# Tuning a minibinder against a Leptospira heptosyltransferase domain protein

The target is a heptosyltransferase domain protein from Leptospira. Its site is a mostly helical surface rich in aromatic and leucine side chains, with basic residues at the edges. The binder is a 93-residue helical miniprotein with an aspartate tail.

Target sequence: MNEKILLIQTAFLGDLILTTSFFREVKKKYRNSHLTVVVNKGTESVLEANPYIDGLIPLDKKEFKKSLWKFFSFLWNLRKERYTLCILPHFSFRSTLIGFASGAKVRIGYESAGFSFLLTKKVPRPTRGMHEVEKTFFFVIRQRGIF

Starting binder: QDLLESLLRRAKEFQRELEKALKSGDDDGARRALDDLLDNFFAFISLAKSSSSETSAPIAEFPDELDEFLAEFFIIADDDDDDDDDDDDDDDD

The predicted pose of the binder on its target:
């Protein structure tokens, strides 16, 4: 009943700002949920004061490229948290792999994402020129009753 | 030492299964092989981290063969659009 949500948003700073209203919608849908957001290291400050985020995990891509041991240790730590839902509003296959490795049984992302076969629920890619990636993701998730 | 050899042997088996499934478009097989591969590494990591009595030197040293295996795996899985390159501001020359 109470969802433990992992949201992987390793996008550019501008796209990260666009998702802040999405965090509010997630918490309104799952009022007693715990929302943890994974962001690129160095972009944490954008979200540190967000009242809808319960946890914030920086992803250090440079450190993980230097040490695969640290990368798999990071994945192991995520799996131990026992997330129930993973939301992947990004096209990177690295994000898809991280979501899969977290062990969340529900994993939602774009059908055009790298390794999209690892997703349990897929949303269509929005048409070109729309800053409504978040909106398309919202509509599909809401219509499917995942929220 | 025997743990490392077992890890590498199972990892190579799961890698072969993953490659086979990817080539044939067997999504269910690819998911299973990747899950098995991850569980294999997670078991190894759990053992390496659970002991204050030190593990053997092979565990403390990430072996070249395992690193090569993971590097090849991540070449297959990784894209190069992660913004790991520095962002040039628009300093047009």
């Amino acid at each position: 009943m109470n969802e433990k949500i992992l949201l992987i948003q390793t996008a550019f700073l501008g796209d990260l700002i666009l998702t802040t209203s999405f965090f509010r919608e997630v918490k309104k849908k799952y009022r007693n949920s715990h929302l943890t957001v994974v962001v690129n290291k160095g972009t944490e400050s954008v979200l540190e004061a967000n009242p809808y985020i319960d946890g914030l995990i920086p992803l250090d891509k440079k450190e993980f490229k230097k040490s695969l041991w640290k990368f798999f240790s990071f994945l192991w730590n995520l799996r131990k948290e026992r997330y129930t839902l993973c939301i992947l509003p990004h096209f990177s296959f690295r994000s898809t792999l991280i979501g899969f490795a977290s062990g969340a049984k529900v994993r939602i992302g774009y059908e055009s994402a790298g390794f999209s076969f690892l997703l349990t629920k897929k949303v269509p890619r929005p048409t070109r020129g729309m800053h409504e990636v978040e909106k398309t993701f919202f509509f599909v998730i809401r219509q499917r009753g995942i929220f | 030492q025997d743990l490392l050899e077992s890890l590498l042997r199972r990892a190579k088996e799961f890698q072969r299964e993953l490659e086979k499934a990817l080539k044939s478009g067997d999504d269910d097989g690819a998911r299973r092989a990747l899950d098995d591969l991850l569980d294999n590494f997670f078991a190894f990591i759990s053992l390496a981290k659970s002991s204050s009595s030190e593990t053997s030197a092979p565990i403390a040293e990430f072996p070249d063969e395992l690193d090569e295996f993971l590097a090849e795996f991540f070449i297959i899985a990784d894209d190069d659009d992660d913004d790991d390159d520095d962002d040039d501001d628009d300093d047009d020359d």

Initially, the binder's second helix runs from target Phe117 past Phe100 to Phe72, Trp76 and Trp69, while its third helix meets target Leu68, Phe71 and Phe93. All structures and outcomes here are computed predictions, and none has been confirmed by experiment. Mutations are always in the binder, and each variant is built on and compared with the current lead.

## Gln1→Asn/Phe42→Trp/Ile45→Leu/Leu70→Gln

Gln1→Asn/Phe42→Trp/Ile45→Leu/Leu70→Gln leaves predicted affinity about unchanged, so the starting design remains the lead. In a shifted pose, Trp42 adds target Phe72 and Ala101, but Leu45 loses target Trp76. Gln70 trades target Phe72 for a hydrogen bond to the target Phe64 backbone, and binder Asp39 loses its salt bridge to target Arg79. Gains and losses may cancel.

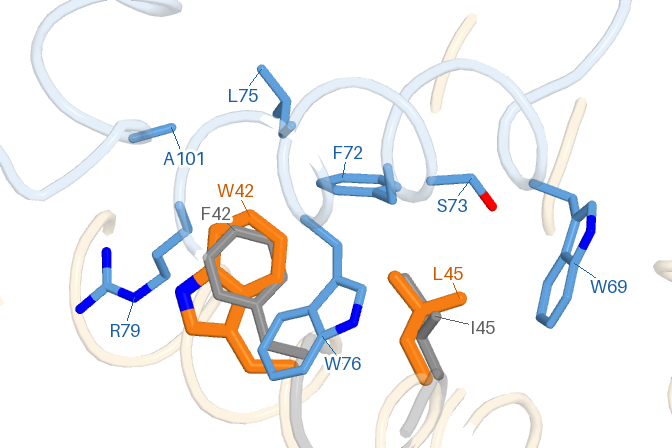
Phe42→Trp/Ile45→Leu near target Trp69, Phe72 and Trp76, with old side chains gray, new ones orange and target residues blue. Throughout, dashed lines are the polar contacts of just the one model drawn; a bond that most other predictions lack is treated as absent in the text.

## Asp27→His/Leu70→Met/Ala77→Leu/Asp80→Ala

Asp27→His/Leu70→Met/Ala77→Leu/Asp80→Ala is predicted to improve binding and becomes the current lead. His27 and Met70 keep their predecessors' partners. The pose shifts, Leu77 in the third helix moves from target Phe93 to Phe115, and Ala80 takes up Phe93. Covering these rings with nonpolar groups plausibly helps, though no mutation is isolated.

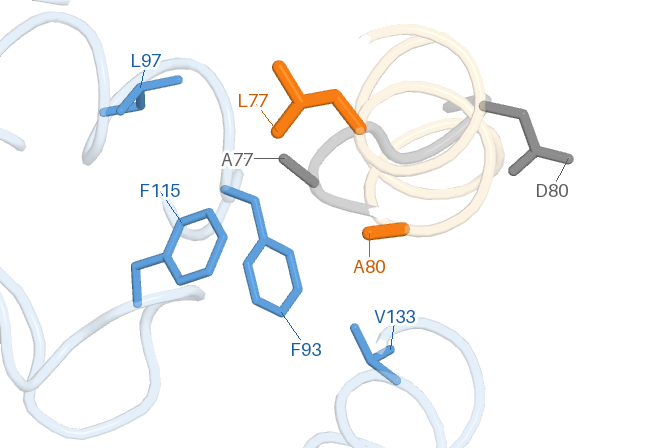
Ala77→Leu/Asp80→Ala near target Phe93 and Phe115, with the old binder superposed on the new pose.

## Arg16→Leu/Phe44→Trp/Glu61→Gln/Asp86→Leu

Arg16→Leu/Phe44→Trp/Glu61→Gln/Asp86→Leu scores level with the lead and is not kept. Trp44 meets target Trp69 as phenylalanine did, so the larger ring finds no new partner. The other positions are peripheral, and Leu86 gives up only a glancing contact with target Lys61.

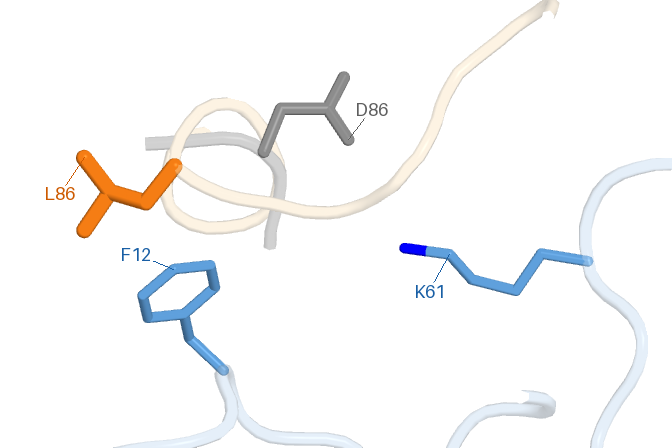
Asp86→Leu with target Phe12 and Lys61.

## His27→Tyr/Arg31→Gly/Phe42→Val

With His27→Tyr/Arg31→Gly/Phe42→Val, predicted affinity decreases sharply, and the variant is dropped. It cannot be placed reliably, so the explanation rests on the lead's contacts. There, Arg31 lies against target Phe100 and Leu118, and Phe42 spans target Leu75, Trp76 and Arg79. Glycine and valine would cover much less, and both are poorer helix formers.

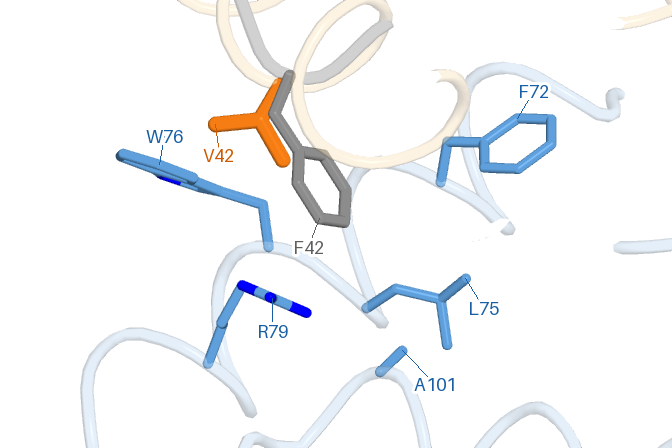
Phe42→Val with target Leu75, Trp76 and Arg79.

## Asp35→Glu/Asp85→Thr

Asp35→Glu/Asp85→Thr is computed to be neutral, and the lead stands. Glu35 stays against target Phe100 but loses aspartate's salt bridge to target Arg79, suggesting that this ion pair contributes little. In the tail, Thr85 only brushes the target, as aspartate did.

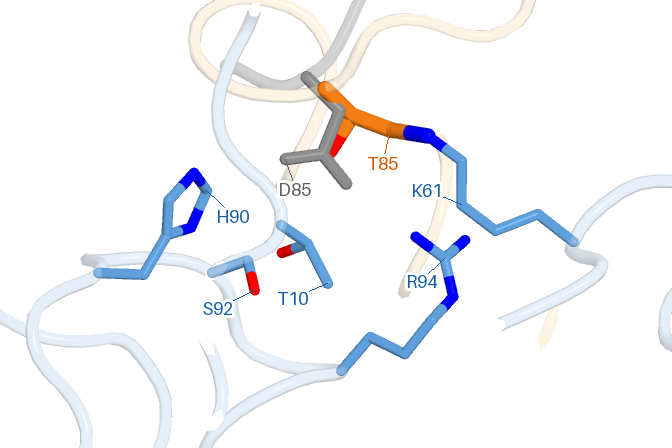
Asp85→Thr with target Thr10, Lys61 and His90.

## Asp35→Ala/Phe41→Ile/Pro63→Ile

Asp35→Ala/Phe41→Ile/Pro63→Ile is superior by the score and is carried forward. Ala35 gives up the bridge to target Arg79 but keeps target Phe100, and Ile41 retains target Phe72. Unlike proline, Ile63 reaches target Trp69, while binder Phe62 withdraws from the interface. Removing a charge beside an aromatic ring and a proline from the third helix could both help.

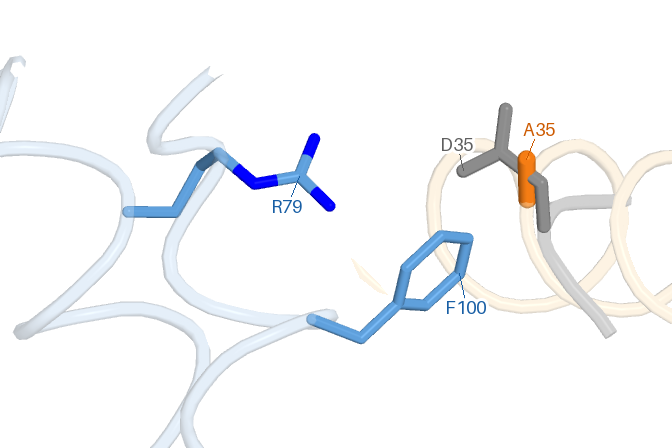
Asp35→Ala with target Arg79 and Phe100.

## Ile63→Met/Phe74→Met/Asp84→Ser

Predicted binding holds steady with Ile63→Met/Phe74→Met/Asp84→Ser, which is not adopted. Met63 preserves the contact with target Trp69. Met74 keeps target Leu68 but loses Phe71 and Phe72, and Ser84 leaves target His90. The contacts do not explain why these losses cost so little.

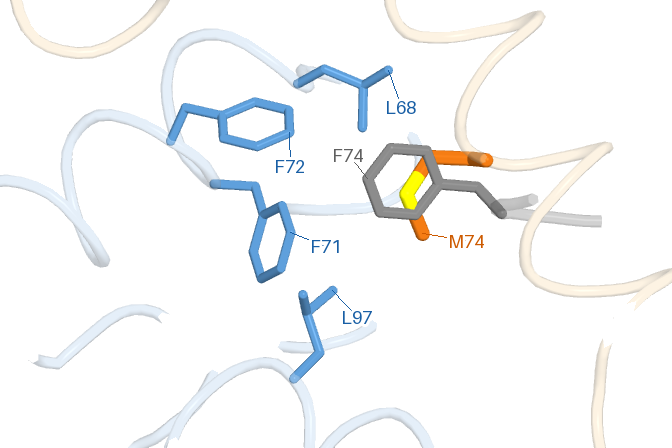
Phe74→Met with target Leu68, Phe71 and Phe72.

## Ala35→Tyr/Leu38→Tyr/Phe42→Ile/Asp86→Trp

Ala35→Tyr/Leu38→Tyr/Phe42→Ile/Asp86→Trp is computed to be strongly unfavorable and is discarded. No dependable binding mode emerges. In the lead, Leu38 sits among target Phe72, Phe100 and Ala101, where tyrosine may be too bulky, particularly with another at 35. Position 42 also loses its ring, so the cause is uncertain.

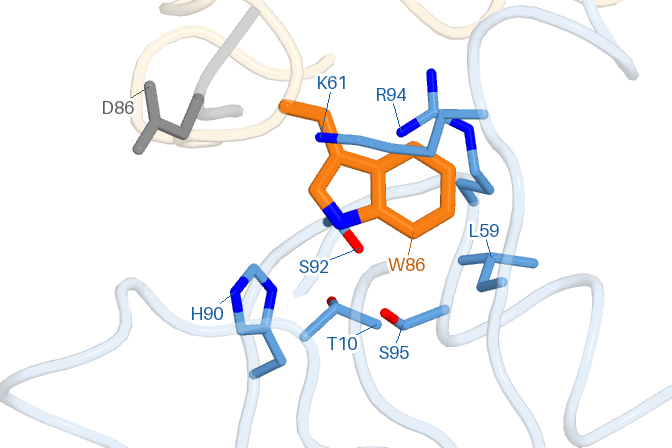
Asp86→Trp near target Lys61, His90 and Arg94, with the variant superposed on the earlier pose.

## His27→Trp/Ile45→Trp/Phe74→Met/Asp91→Gly

The variant His27→Trp/Ile45→Trp/Phe74→Met/Asp91→Gly is far inferior by the score, leaving the lead in place. Trp45 keeps isoleucine's partners and adds target Ser73, but binder Phe44 and Lys49 lose target Trp69 and Trp76, respectively. The large indole may crowd its neighbors away. Met74 also only grazes the target, while Trp27 still meets target Phe117.

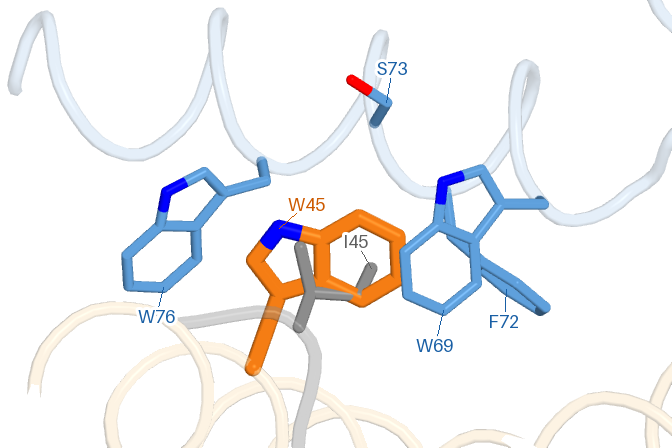
Ile45→Trp with target Trp69, Phe72, Ser73 and Trp76.

## Ala30→Lys/Ile63→Leu/Asp90→Glu

Ala30→Lys/Ile63→Leu/Asp90→Glu is predicted to impair binding and is set aside. Lys30 and Leu63 retain target Phe117 and Trp69, respectively. Farther off, binder Ala80 loses target Phe93, and binder Asp81 loses its salt bridge to target Arg94. Lysine may suit the Phe117 ring less well than alanine, but the contacts give no clear cause.

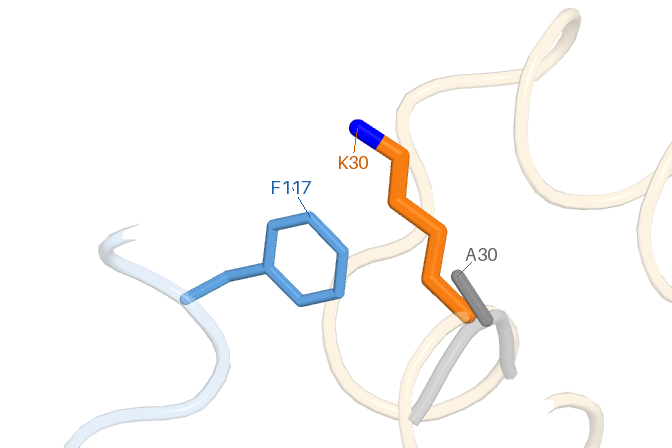
Ala30→Lys with target Phe117.

## Leu34→Tyr/Phe42→Tyr/Leu77→His/Asp84→Leu

Leu34→Tyr/Phe42→Tyr/Leu77→His/Asp84→Leu makes no appreciable difference to predicted affinity and is not retained. Both tyrosines preserve the old packing in a shifted pose, and they add hydrogen bonds to the target backbone, Tyr34 at Leu97 and Tyr42 at Ala101. His77 loses target Phe115, and binder Ser46 loses target Trp76, perhaps offsetting those bonds.

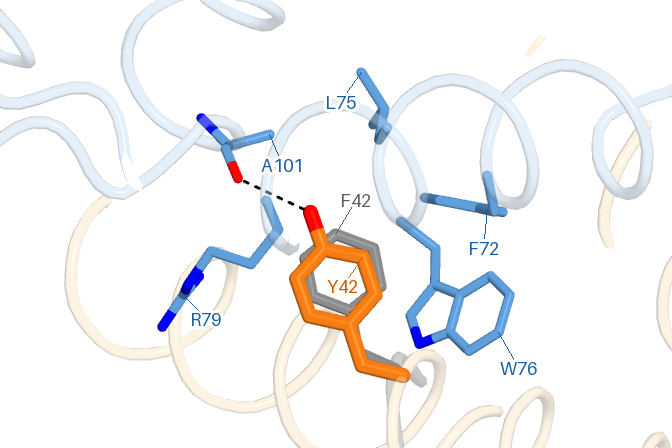
Phe42→Tyr with target Leu75, Trp76, Arg79 and Ala101.

## His27→Trp/Ile59→Trp/Asp81→Trp/Asp85→Val

For His27→Trp/Ile59→Trp/Asp81→Trp/Asp85→Val, the score is essentially unchanged, and so is the lead. Trp81, just beyond the third helix, replaces aspartate's hydrogen bonds and salt bridge with packing against target Phe93 and Arg94. Trp59 loses target Trp69, while Val85 settles against target Phe12. Trp27 is tolerated here, so it probably does not explain the earlier drop alone.

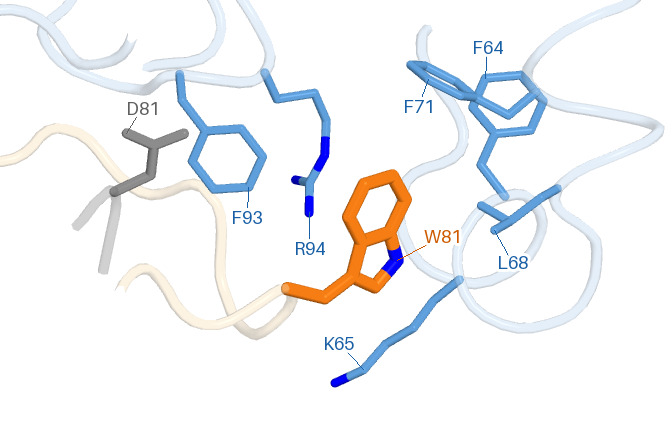
Asp81→Trp near target Phe93 and Arg94, with the old binder superposed on the new pose.

## Leu34→Arg/Ser46→Ala

Leu34→Arg/Ser46→Ala is predicted to diminish binding severely and is rejected. Its position on the target is unresolved. The lead's Leu34 nestles among target Leu97, Phe100 and Leu118, which offer nothing to neutralize a charge. Arginine is therefore a likelier cause than the small change at 46, beside target Trp76.

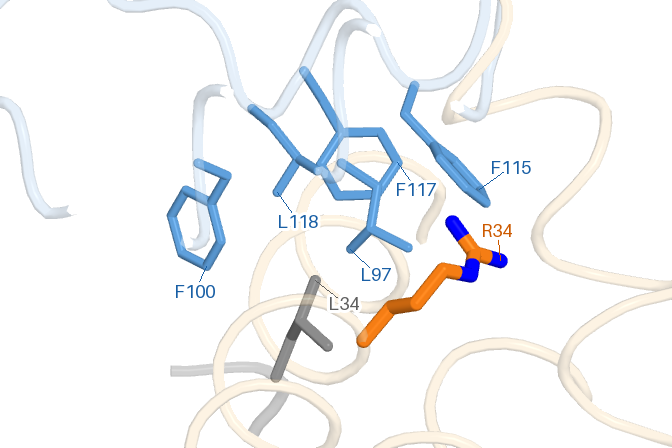
Leu34→Arg near target Leu97, Phe100 and Leu118, with the variant superposed on the earlier pose.

## Phe74→Met/Asp81→His

With Phe74→Met/Asp81→His, predicted affinity increases, giving a new lead. As the pose shifts, Met74 trades target Phe72 for Phe93 and Leu97, and His81 lies against target Phe93, giving up the bridge to Arg94. Binder Leu66, Asp67 and Met70 all gain target Trp69. Met74 appeared earlier without an overall gain, so the benefit may come from His81 or from the pair reseating the third helix.

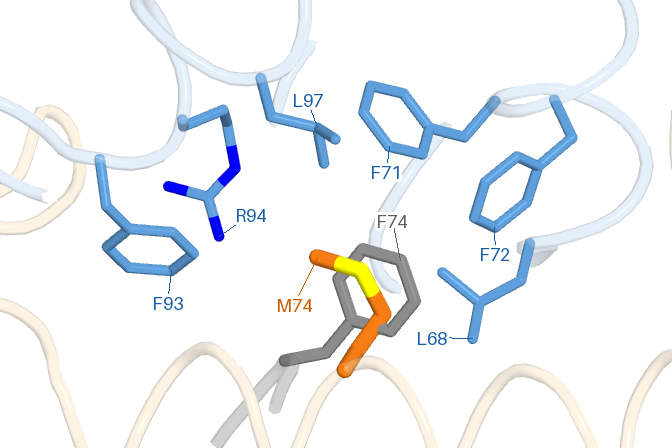
Phe74→Met with target Leu68, Phe71, Phe93 and Leu97.

## Phe42→Leu/Ile45→Ala/Leu77→Ile/Asp91→Gly

Phe42→Leu/Ile45→Ala/Leu77→Ile/Asp91→Gly is predicted to impair binding greatly and goes no further. Leu42 and Ile77 keep the old partners, but Ala45 no longer reaches target Phe72 or Trp76. The pose shifts, and binder Leu38 also loses target Phe72. Shrinking side chains on adjacent turns probably leaves the center underfilled.

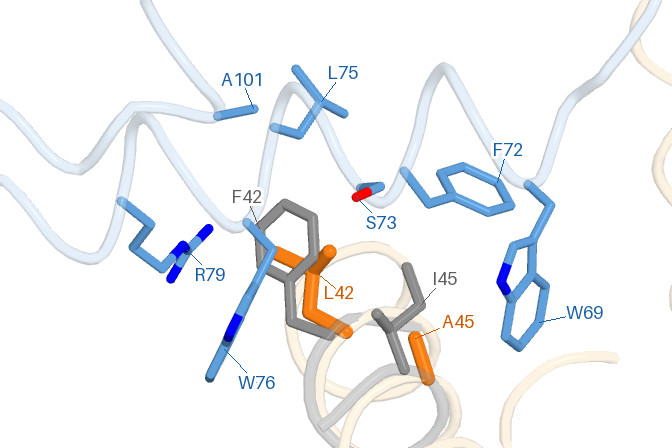
Phe42→Leu/Ile45→Ala with target Trp69, Phe72 and Trp76.

## Leu34→Val/Met70→Ile/Asp85→Gln

Leu34→Val/Met70→Ile/Asp85→Gln is inferior by the score and is not pursued. Val34 falls short of target Leu97, Ile70 loses target Trp69, and Gln85 forfeits a salt bridge to target Arg94. Valine and isoleucine branch close to the backbone, which may suit these helical positions poorly, though the tail could share the cost.

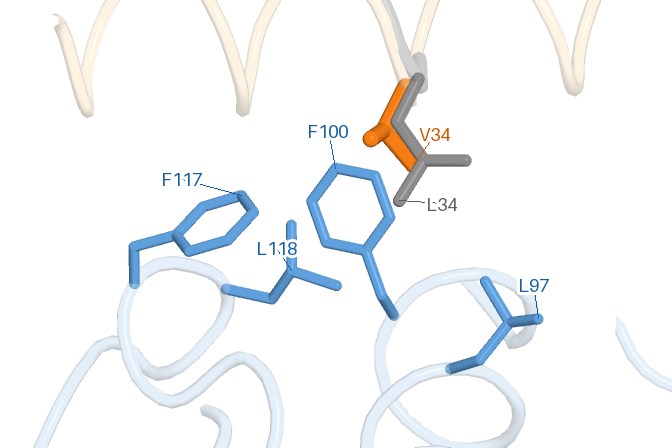
Leu34→Val with target Leu97, Phe100 and Leu118.

## His27→Ile/Ala30→Trp/Ser46→Leu/Met70→Val

Predicted affinity decreases steeply with His27→Ile/Ala30→Trp/Ser46→Leu/Met70→Val, so the lead stays. The modelled complex is too uncertain to read. Trp30 and Leu46 add bulk where small residues already meet target Phe117 and Trp76, while Val70 shortens the side chain facing target Leu68 and Phe72. Crowding and underfilling are both plausible.

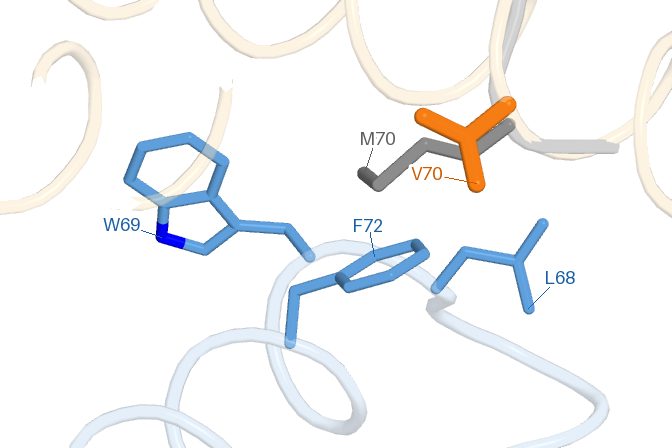
Met70→Val with target Leu68, Trp69 and Phe72.

## Phe42→Trp/Asp86→Glu/Asp88→Asn/Asp89→Glu

Phe42→Trp/Asp86→Glu/Asp88→Asn/Asp89→Glu is computed to be unfavorable and is left behind. Trp42 gains a hydrogen bond to the target Phe72 backbone, but binder Ile45 and Ser46 lose target Trp76. The bridge from binder Asp39 to target Arg79 breaks, as it did with Trp42 before. That earlier variant was neutral, so the tail's lost contacts with target Lys61 and Phe12 may matter too.

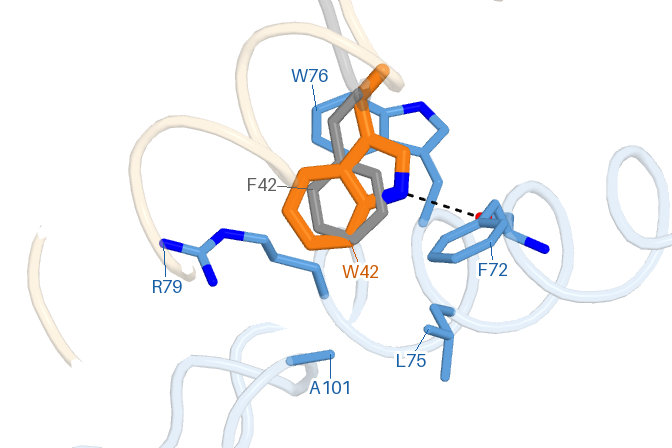
Phe42→Trp with target Phe72, Trp76, Arg79 and Ala101.

## Met70→Leu

Met70→Leu is predicted to boost binding and becomes the lead. Restoring the original residue keeps target Leu68 and Phe72 but gives up Trp69, so added contacts do not explain the gain. Leucine is less flexible than methionine and may fit this spot more snugly. The earlier improvement involving Met70 probably came from its companion mutations.

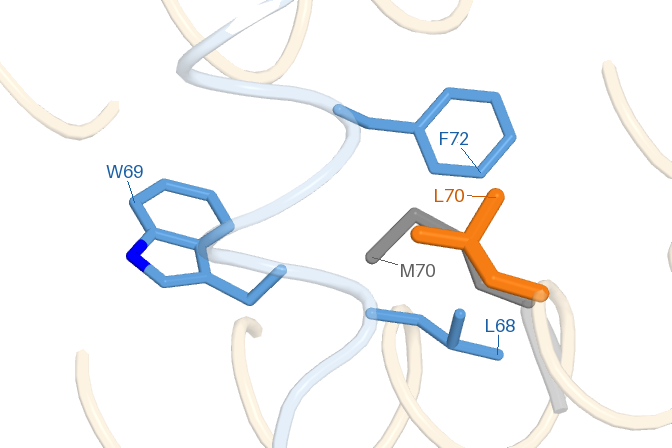
Met70→Leu with target Leu68, Trp69 and Phe72.

## The resulting design

This last lead is the best overall, far superior to the start by the score and with a confidently predicted interface. It carries Asp27→His/Asp35→Ala/Phe41→Ile/Pro63→Ile/Phe74→Met/Ala77→Leu/Asp80→Ala/Asp81→His.

Final binder: QDLLESLLRRAKEFQRELEKALKSGDHDGARRALADLLDNIFAFISLAKSSSSETSAPIAEFIDELDEFLAEFMIILDDAHDDDDDDDDDDDD

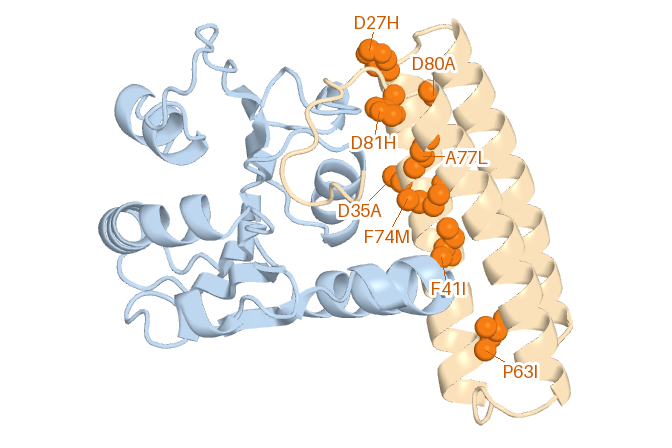
The final complex, with the target pale blue, the binder pale orange and side chains that differ from the start as orange spheres.

## What this target wants from a binder

The predictions favor a continuous, closely fitted hydrophobic face, although only the leucine preference at binder position 70 rests on an isolated mutation.

On the binder's second helix, position 34 favors a sizeable uncharged residue, leucine or tyrosine, against target Phe100 and Leu118. Leu38 and Ile45 supply medium aliphatic side chains around target Phe72, and position 42 favors phenylalanine or tyrosine against target Leu75, Trp76 and Arg79. Small residues appear to suit 30, 35 and 46, while Arg31 and Asp39 provide polar links to the target Phe117 backbone and Arg79.

Along the third helix and just beyond, the predictions favor Ile63 at target Trp69, Leu70 at target Leu68 and Phe72, and Met74, Leu77, Ala80 and His81 around target Phe93 and Phe115. The salt bridges from binder positions 35 and 81 appear dispensable, and the distal tail shows no clear route to improvement.

Judging from variants with several mutations, the predictions argue against a charge at binder position 34, tyrosine at 38, an aliphatic residue at 42, alanine or tryptophan at 45, bulk at 30, and valine or isoleucine at 70.